# Side-chain requirements of a minibinder for a Heliantheae FBD domain

The starting design is a 90-residue minibinder that lays its first and third helices against an FBD domain-containing protein from Heliantheae. These effects come from a model that predicts structures, so both structures and outcomes are computed and may differ from real binding.

Target sequence: MPHKLPASLVHLKDLFMYVCLMEENEISSALCMMRSSPVLEAIIFQMYDNDKLPIRQTLPNFLDPEGHPDLKLDRLETLVIEMFSNLPVEMDFVKLIMAKSPLLKKVRIELNDNVSVEEELEMLRELVLNPFHRASPSAKLTIVRPYAF

Starting binder: DFEASADFHDFVERFFESVPDDNEVVREGKKLIQEYQKDIKEAEKDLEKLKKSGGGDKKEIKDLERQIREFMSKINNALLIILEALAENQ

In silico complex, binder last:
């Protein structure tokens, strides 16, 4: 994947992508779009899974913020993640964006219906007990379950 | 307050406003994306019919929803190809 476009996407203020984060090339596409779009104000990612075969994992540390020094989301105010399944790579992706977004105001995570209440509780416990770098510490994090029945 | 600013199709339009359109790969990618958008609209129409009929099989609904997401992923992949082509033509 190209590391950065030769010309910035200087007018792209919103990004909406369907991504399967178990696919490394799709992660690279999302990162390329974000690196090339310095004026993004809002991002929606809908998580997409591959129903065919067992989930493949990305390489460890691929999404560590220190490995992406040229990712700067300096105008991003809103992040929405839909169909979040709490895969480790999905959480790492959210953490990366939160680490790179100093003006972030809202993060909304909408859970996939395959996330049990137990898994949600463990996710919330981890977020409280294992703090990670947030470029905007005051950003409001909202986690919602899908409407059931 | 976050507002859902645009559906996916509006985002795709804004993407193309942000890239040069005198590149052959951009033009080819745009045509391919338009075909996927047509396929998505057809599947969404079928999905609405199933939901309105009140008799839609849960499996049929899930299959259509998966098909729609697959077409949207194909659009994302086409956007990737466009980005790659633009980077290679420096």
């Amino acid at each position: 994947m190209p590391h950065k476009l030769p010309a910035s996407l200087v007018h792209l203020k919103d990004l909406f992508m369907y991504v399967c984060l178990m696919e490394e090339n799709e992660i690279s596409s999302a990162l390329c779009m974000m690196r090339s779009s310095p004026v993004l104000e809002a991002i929606i990612f809908q998580m997409y899974d591959n129903d065919k075969l067992p989930i493949r994992q990305t390489l460890p540390n691929f999404l560590d913020p220190e490995g992406h020094p040229d990712l700067k989301l300096d105008r991003l105010e809103t992040l929405v993640i839909e169909m979040f399944s709490n895969l480790p790579v999905e959480m790492d992706f959210v953490k990366l964006i939160m680490a790179k977004s100093p003006l972030l105001k809202k993060v909304r995570i909408e859970l996939n219906d395959n996330v049990s209440v137990e898994e949600e509780l463990e996710m919330l416990r981890e977020l409280v007990l294992n703090p990670f770098h947030r470029a905007s510490p005051s950003a409001k994090l909202t986690i919602v379950r899908p409407y059931a029945f | 307050d976050f507002e859902a600013s645009a559906d996916f199709h509006d985002f795709v339009e804004r993407f193309f406003e942000s890239v040069p359109d005198d590149n052959e790969v951009v033009r080819e990618g745009k045509k391919l994306i338009q075909e996927y958008q047509k396929d998505i609209k057809e599947a969404e129409k079928d999905l609405e019919k199933l939901k309105k009929s009140g008799g839609g099989d849960k499996k049929e609904i899930k299959d259509l929803e998966r098909q729609i997401r697959e077409f949207m992923s194909k659009i994302n992949n086409a956007l990737l190809i466009i980005l790659e082509a633009l980077a290679e033509n420096q």

From helix 1, the binder's Phe8 and Phe11 cover a target strand that includes Phe16 and Tyr18, while its Phe15 meets the target's Leu9 and Met33. Helix 3 runs from the target's Tyr48, past the same strand, to its N-terminal loop. All mutations are in the binder, and each variant is built on and compared with the current lead, initially this design.

## 1. Phe8→Ile

Phe8 rests against the target's Phe16 and Tyr18. Replacing it with isoleucine is predicted to be harmless, and the lead stands. Ile8 only grazes Phe16, and the binder shifts, losing its Arg14 salt bridge. New helix 3 contacts may compensate.

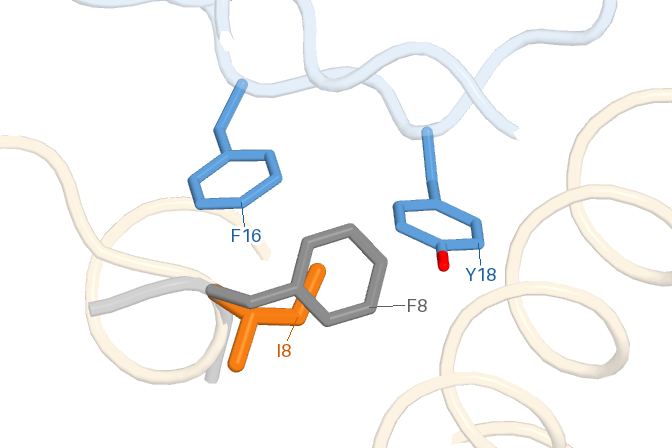
Phe8→Ile beside Phe16 and Tyr18, with the old side chain gray, the new one orange and target residues blue. Only one of the repeated predictions is pictured each time, with dashes for its possible hydrogen bonds; the description keeps to bonds found in a majority of the models.

## 2. Phe15→Leu, Ser18→Asn and Glu70→Phe

Phe15 contacts the target's Leu9 and Met33, Ser18 its Leu9, and Glu70 its Tyr48. The triple variant is a poorer predicted binder, with no reliable placement. Shrinking Phe15 could leave a hydrophobic gap, but the three effects cannot be separated.

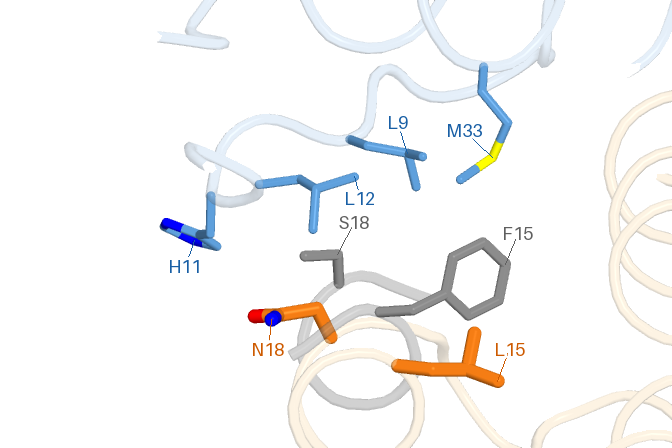
Phe15→Leu and Ser18→Asn, laid onto the earlier pose, near target Leu9, His11, Leu12 and Met33.

## 3. Phe8→Leu, Arg69→Val and Ala87→Met

Phe8 and Arg69 share the target's Tyr18 and also touch its Phe16 and Tyr48, respectively; Ala87 brushes its Pro6. Together these mutations give a predicted loss, and the model cannot confidently dock the binder. Shortening two neighbours of Tyr18 may contribute.

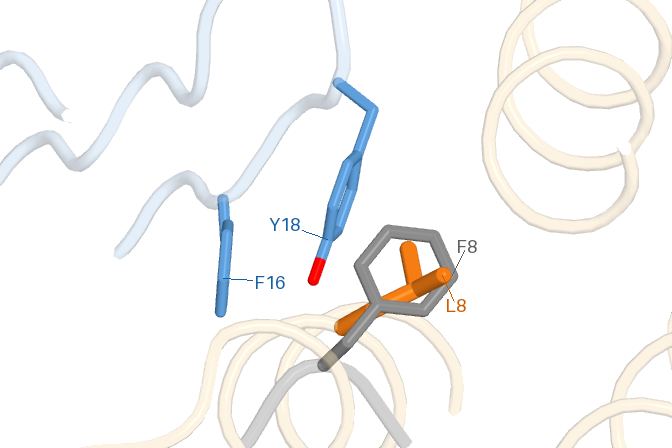
Phe8→Leu, laid onto the earlier pose, beside target Phe16 and Tyr18.

## 4. Val19→Thr, Asn76→Gly and Gln90→Met

Val19 skims the target's Leu9, and Gln90 meets its Pro6. Asn76 lies against target Met17 and hydrogen-bonds to the Tyr18 backbone. The combination is predicted to be harmful, leaving the pose uncertain. Glycine cannot make that side-chain bond and tends to weaken helices, though its role is not isolated.

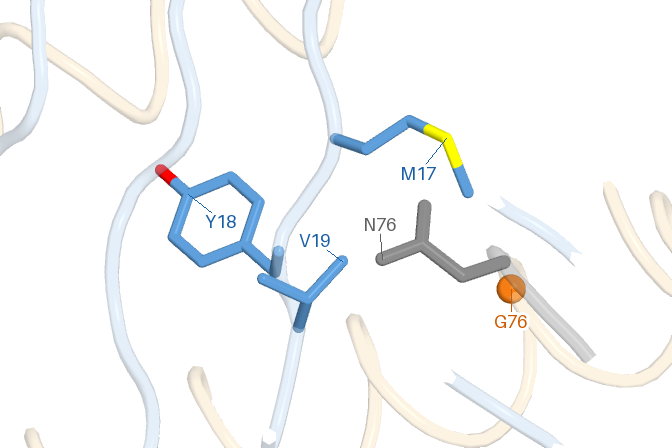
Asn76→Gly, laid onto the earlier pose, near target Met17, Tyr18 and Val19.

## 5. Leu83→Ala

Leu83 sits among the target's Leu5, Leu9 and Met33. Trimming it to alanine brings a large predicted gain, and this variant becomes the current lead.

Ala83 keeps the Leu9 contact and forms a backbone hydrogen bond to target Ser8. The binder's Phe15 and Ser18 now reach target Leu12 and His11, respectively, and its Arg66 pairs with target Asp51. The smaller side chain probably lets both helices settle more closely against the target.

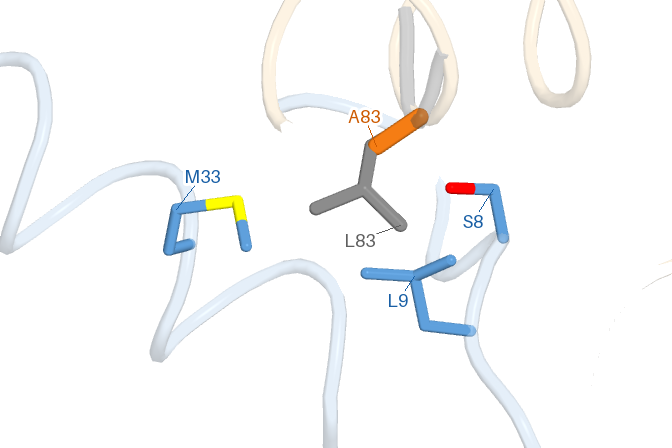
Leu83→Ala, with the old binder laid onto the new pose, near target Ser8, Leu9 and Met33.

## 6. Arg69→Lys

Arg69 lies against the target's Tyr18 and Tyr48. Lysine is predicted to destabilize the complex greatly. It retains only Tyr48, and the distant bond to target Ser8 disappears. Arginine's flat guanidinium group may suit this aromatic surface in a way that an amine, despite the same charge, does not.

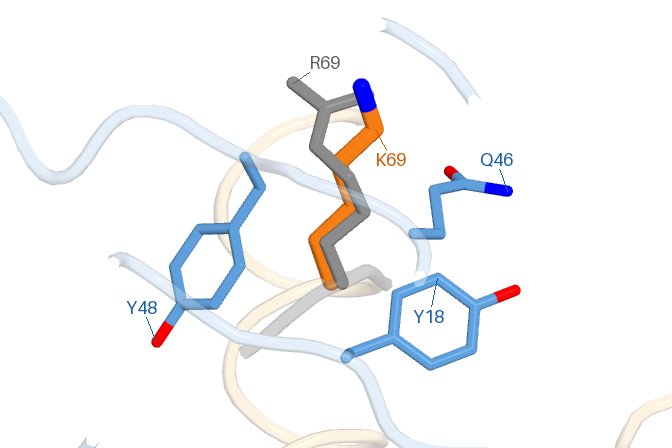
Arg69→Lys among target Tyr18, Gln46 and Tyr48.

## 7. Phe8→Ile

Isoleucine again replaces the ring touching target Phe16 and Tyr18, now alongside Ala83. The result is a far poorer predicted binder with no dependable pose. Since the starting design tolerated this mutation, its effect appears to depend on the rest of the interface.

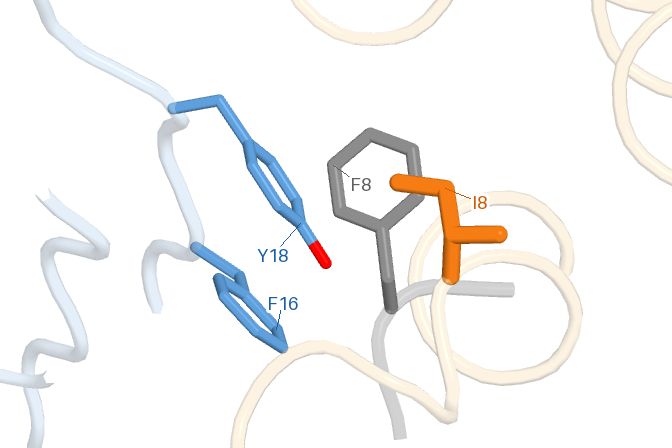
Phe8→Ile in the Ala83 design, laid onto the earlier pose, beside target Phe16 and Tyr18.

## 8. Leu79→Ile

Leu79 makes only glancing contact with the target's Met33. Its isomer causes a large predicted loss, and no convincing placement emerges. So light a contact explains little, although branching near the backbone may fit this helix poorly.

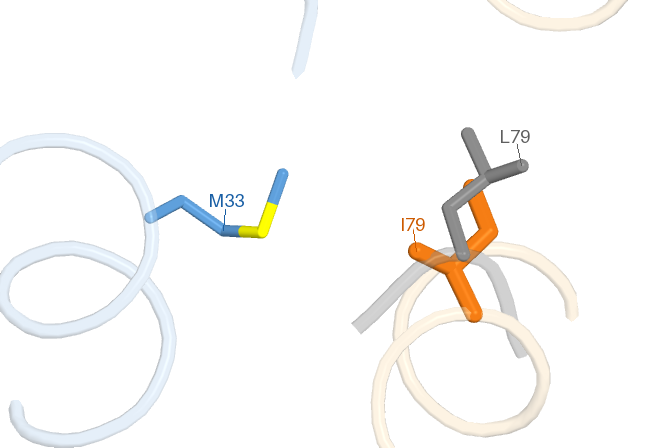
Leu79→Ile near target Met33.

## 9. Val19→Ala

Val19, in the loop after helix 1, hardly reaches the target's Leu9. Alanine is predicted to be very harmful, and the binder's position becomes uncertain. The contacts do not explain this; valine may support the binder's own loop.

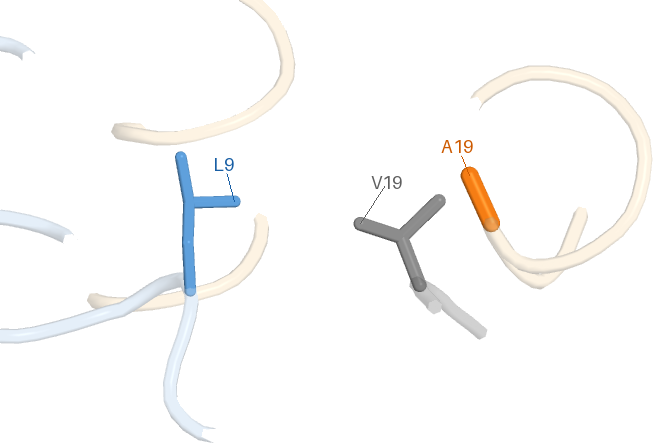
Val19→Ala, laid onto the earlier pose, near target Leu9.

## 10. Arg14→Lys

Arg14 forms a salt bridge with the target's Asp14. Substituting lysine gives a much poorer predicted binder. Lys14 scarcely reaches the aspartate, and contacts with target Ser8, His11 and Leu12 are lost, despite a new salt bridge elsewhere. Arginine's greater reach and forked tip probably help anchor helix 1.

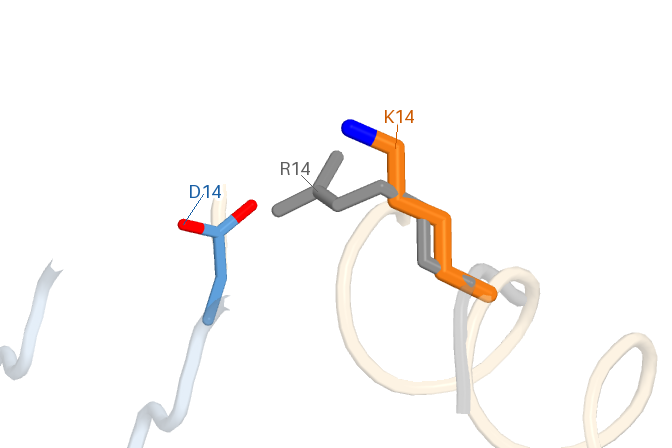
Arg14→Lys beside target Asp14.

## 11. Phe8→Arg

Arginine puts a charge in place of the ring contacting target Phe16 and Tyr18. Predicted binding is about the same, so the lead is retained. Arg8 keeps Phe16, hydrogen-bonds to target Gln46 and forms a salt bridge with target Glu82. The binder shifts and sheds contacts with the target's Leu9 loop, apparently trading one set of interactions for another.

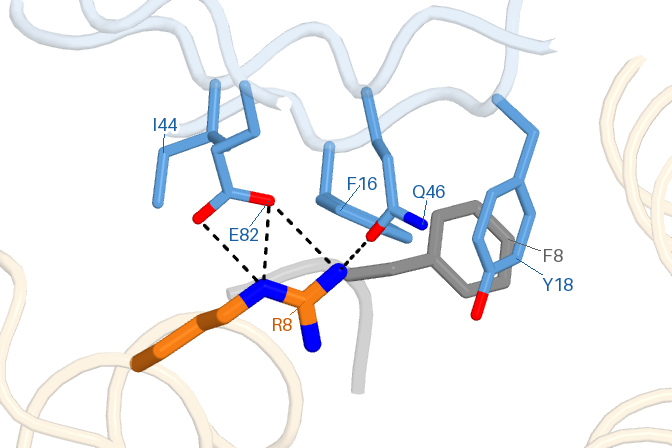
Phe8→Arg, with the old binder laid onto the new pose, among target Phe16, Tyr18, Ile44, Gln46 and Glu82.

## 12. Val19→Ile

Isoleucine adds one carbon to the valine at the fringe of target Leu9. A large predicted loss follows. Ile19 makes no consistent target contact, and helix 1 loses contacts with target His11 and Leu12. With alanine also unfavorable, this position may need valine's particular size.

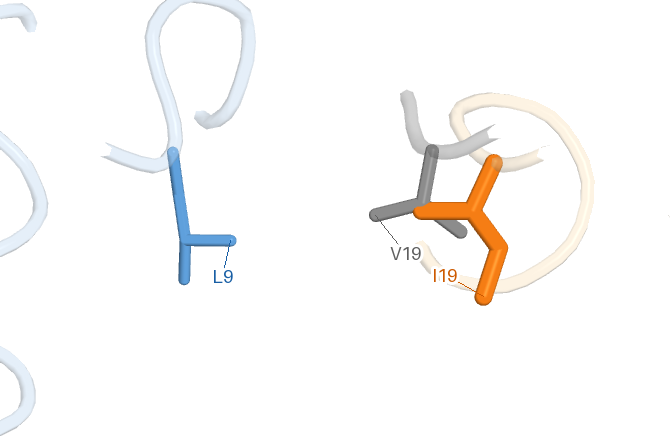
Val19→Ile near target Leu9.

## 13. Asn77→Tyr

Asn77 just brushes the target's Ser29. Tyrosine is predicted to destabilize the complex severely. Tyr77 contacts target Met17 and hydrogen-bonds to its Glu26 and Tyr18 backbone, but the binder moves, and Phe15 and Ser18 lose target contacts. The bulky ring seems to win local interactions at the expense of helix 1.

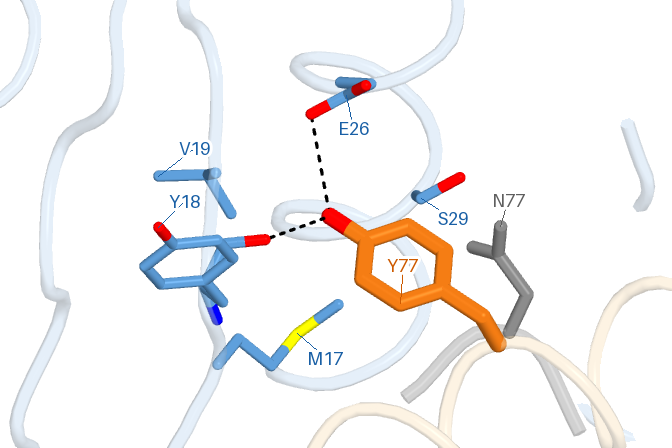
Asn77→Tyr among target Met17, Tyr18, Val19, Glu26 and Ser29.

## 14. Phe8→Tyr

Tyrosine adds a hydroxyl to the ring facing target Phe16 and Tyr18. This variant is a far poorer predicted binder and lacks a trustworthy pose. The contacts offer no clear cause, and the tolerance of arginine argues against polarity alone.

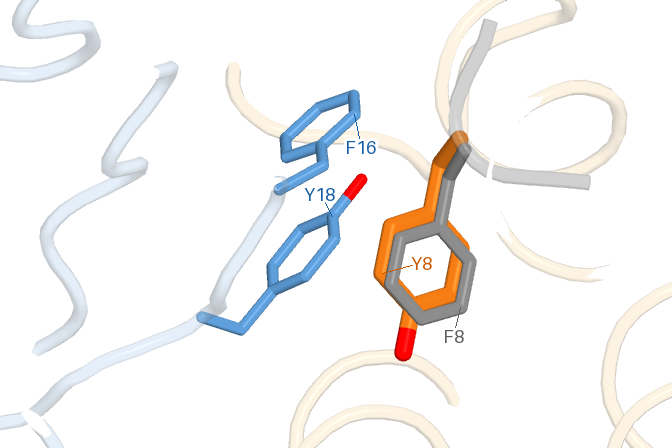
Phe8→Tyr, laid onto the earlier pose, beside target Phe16 and Tyr18.

## 15. Met72→Phe

Met72 leans on the target's Tyr18. Phenylalanine is predicted to stabilize the complex greatly and is carried forward with Ala83 as the current lead.

Phe72 keeps that contact, while the binder's Arg69 leaves Tyr18 and hydrogen-bonds to the backbone of target Asp49. The binder's Ser73 switches its hydrogen bond from target Tyr48 to Glu26, and its Leu79 now packs against target Met33. A rigid ring probably complements Tyr18 better than flexible methionine, helping to seat helix 3.

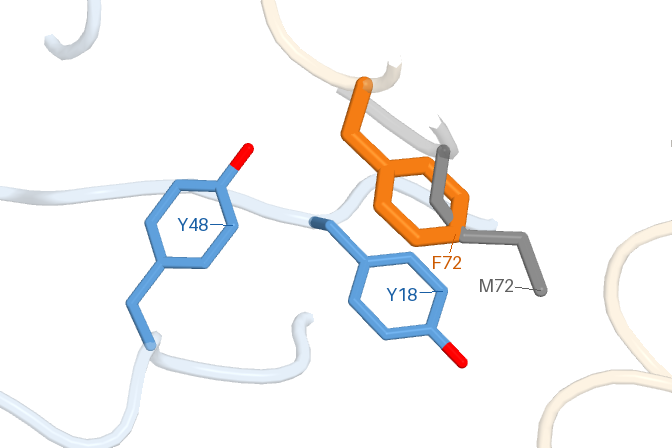
Met72→Phe beside target Tyr18 and Tyr48.

## 16. Arg69→Lys

Arg69 now rests on target Tyr48, with hydrogen bonds involving the backbone there and at Asp49. Lysine again produces a large predicted loss. It forms salt bridges with target Asp49 and Asp51, but those hydrogen bonds go, as do contacts with target Leu9, Met17 and Glu26. Arginine's shape seems to matter more than charge pairing.

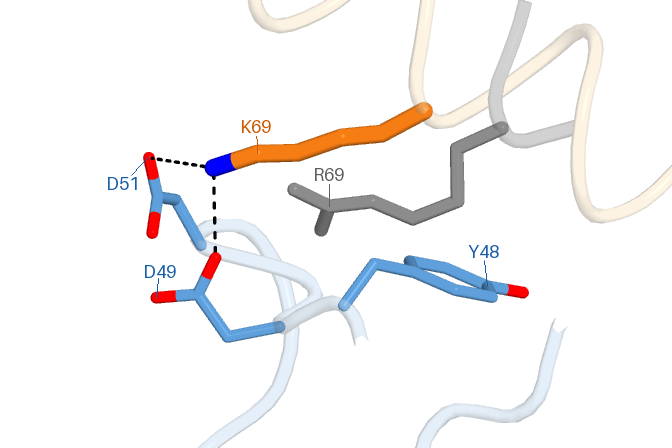
Arg69→Lys among target Tyr48, Asp49 and Asp51.

## 17. Phe8→Tyr, Leu79→Met and Leu80→Val

Phe8 contacts the target's Phe16 and Tyr18, Leu79 its Met33, and Leu80 its Cys32. The three mutations together make a better predicted binder, which becomes the current lead.

Tyr8 keeps both aromatic partners. Met79 spans target Met17 and Met33, while Val80 meets target Ser29, Cys32 and Met33. Fuller packing between the target's strand and helix may explain the gain, but no single mutation can be credited, and Tyr8 alone was strongly unfavorable in an earlier lead.

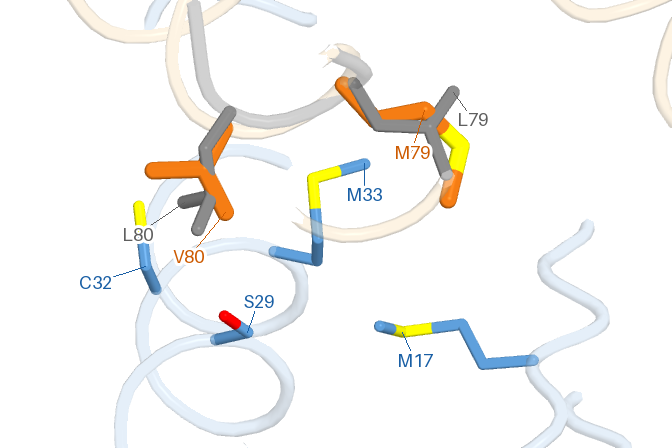
Leu79→Met and Leu80→Val among target Met17, Ser29, Cys32 and Met33.

## The resulting design and the target's preferences

Variant 17 is the best overall, combining Phe8→Tyr, Met72→Phe, Leu79→Met, Leu80→Val and Leu83→Ala. It is a far better predicted binder than the starting design, with a confidently modelled interface.

Final binder: DFEASADYHDFVERFFESVPDDNEVVREGKKLIQEYQKDIKEAEKDLEKLKKSGGGDKKEIKDLERQIREFFSKINNAMVIIAEALAENQ

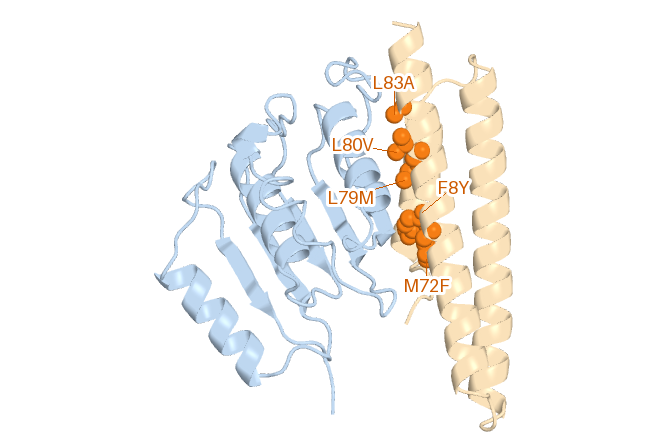
The final complex, with the target pale blue, the binder pale orange and side chains differing from the start as orange spheres.

On helix 3, the predictions most clearly favor small Ala83 beside the target's Ser8 and Leu9, aromatic Phe72 against its Tyr18, and Arg69 at its Tyr48. Between them, the binder's Ser73 and Asn76 supply hydrogen bonds, while hydrophobic Met79 and Val80, supported only in combination with Tyr8, cover the patch around target Met33.

On helix 1, they favor Arg14 opposite target Asp14. The binder's Phe11 and Phe15 provide hydrophobic cover from target Leu9 to Phe16, although neither was varied alone. Position 8 is aromatic in every lead, but its tolerance depends on context.

The predictions argue against lysine at binder positions 14 and 69, isoleucine at 79, tyrosine at 77, and either shrinking or enlarging the binder's Val19. Above all, they favor side chains that keep both helices seated together over those that add local contacts while displacing the binder.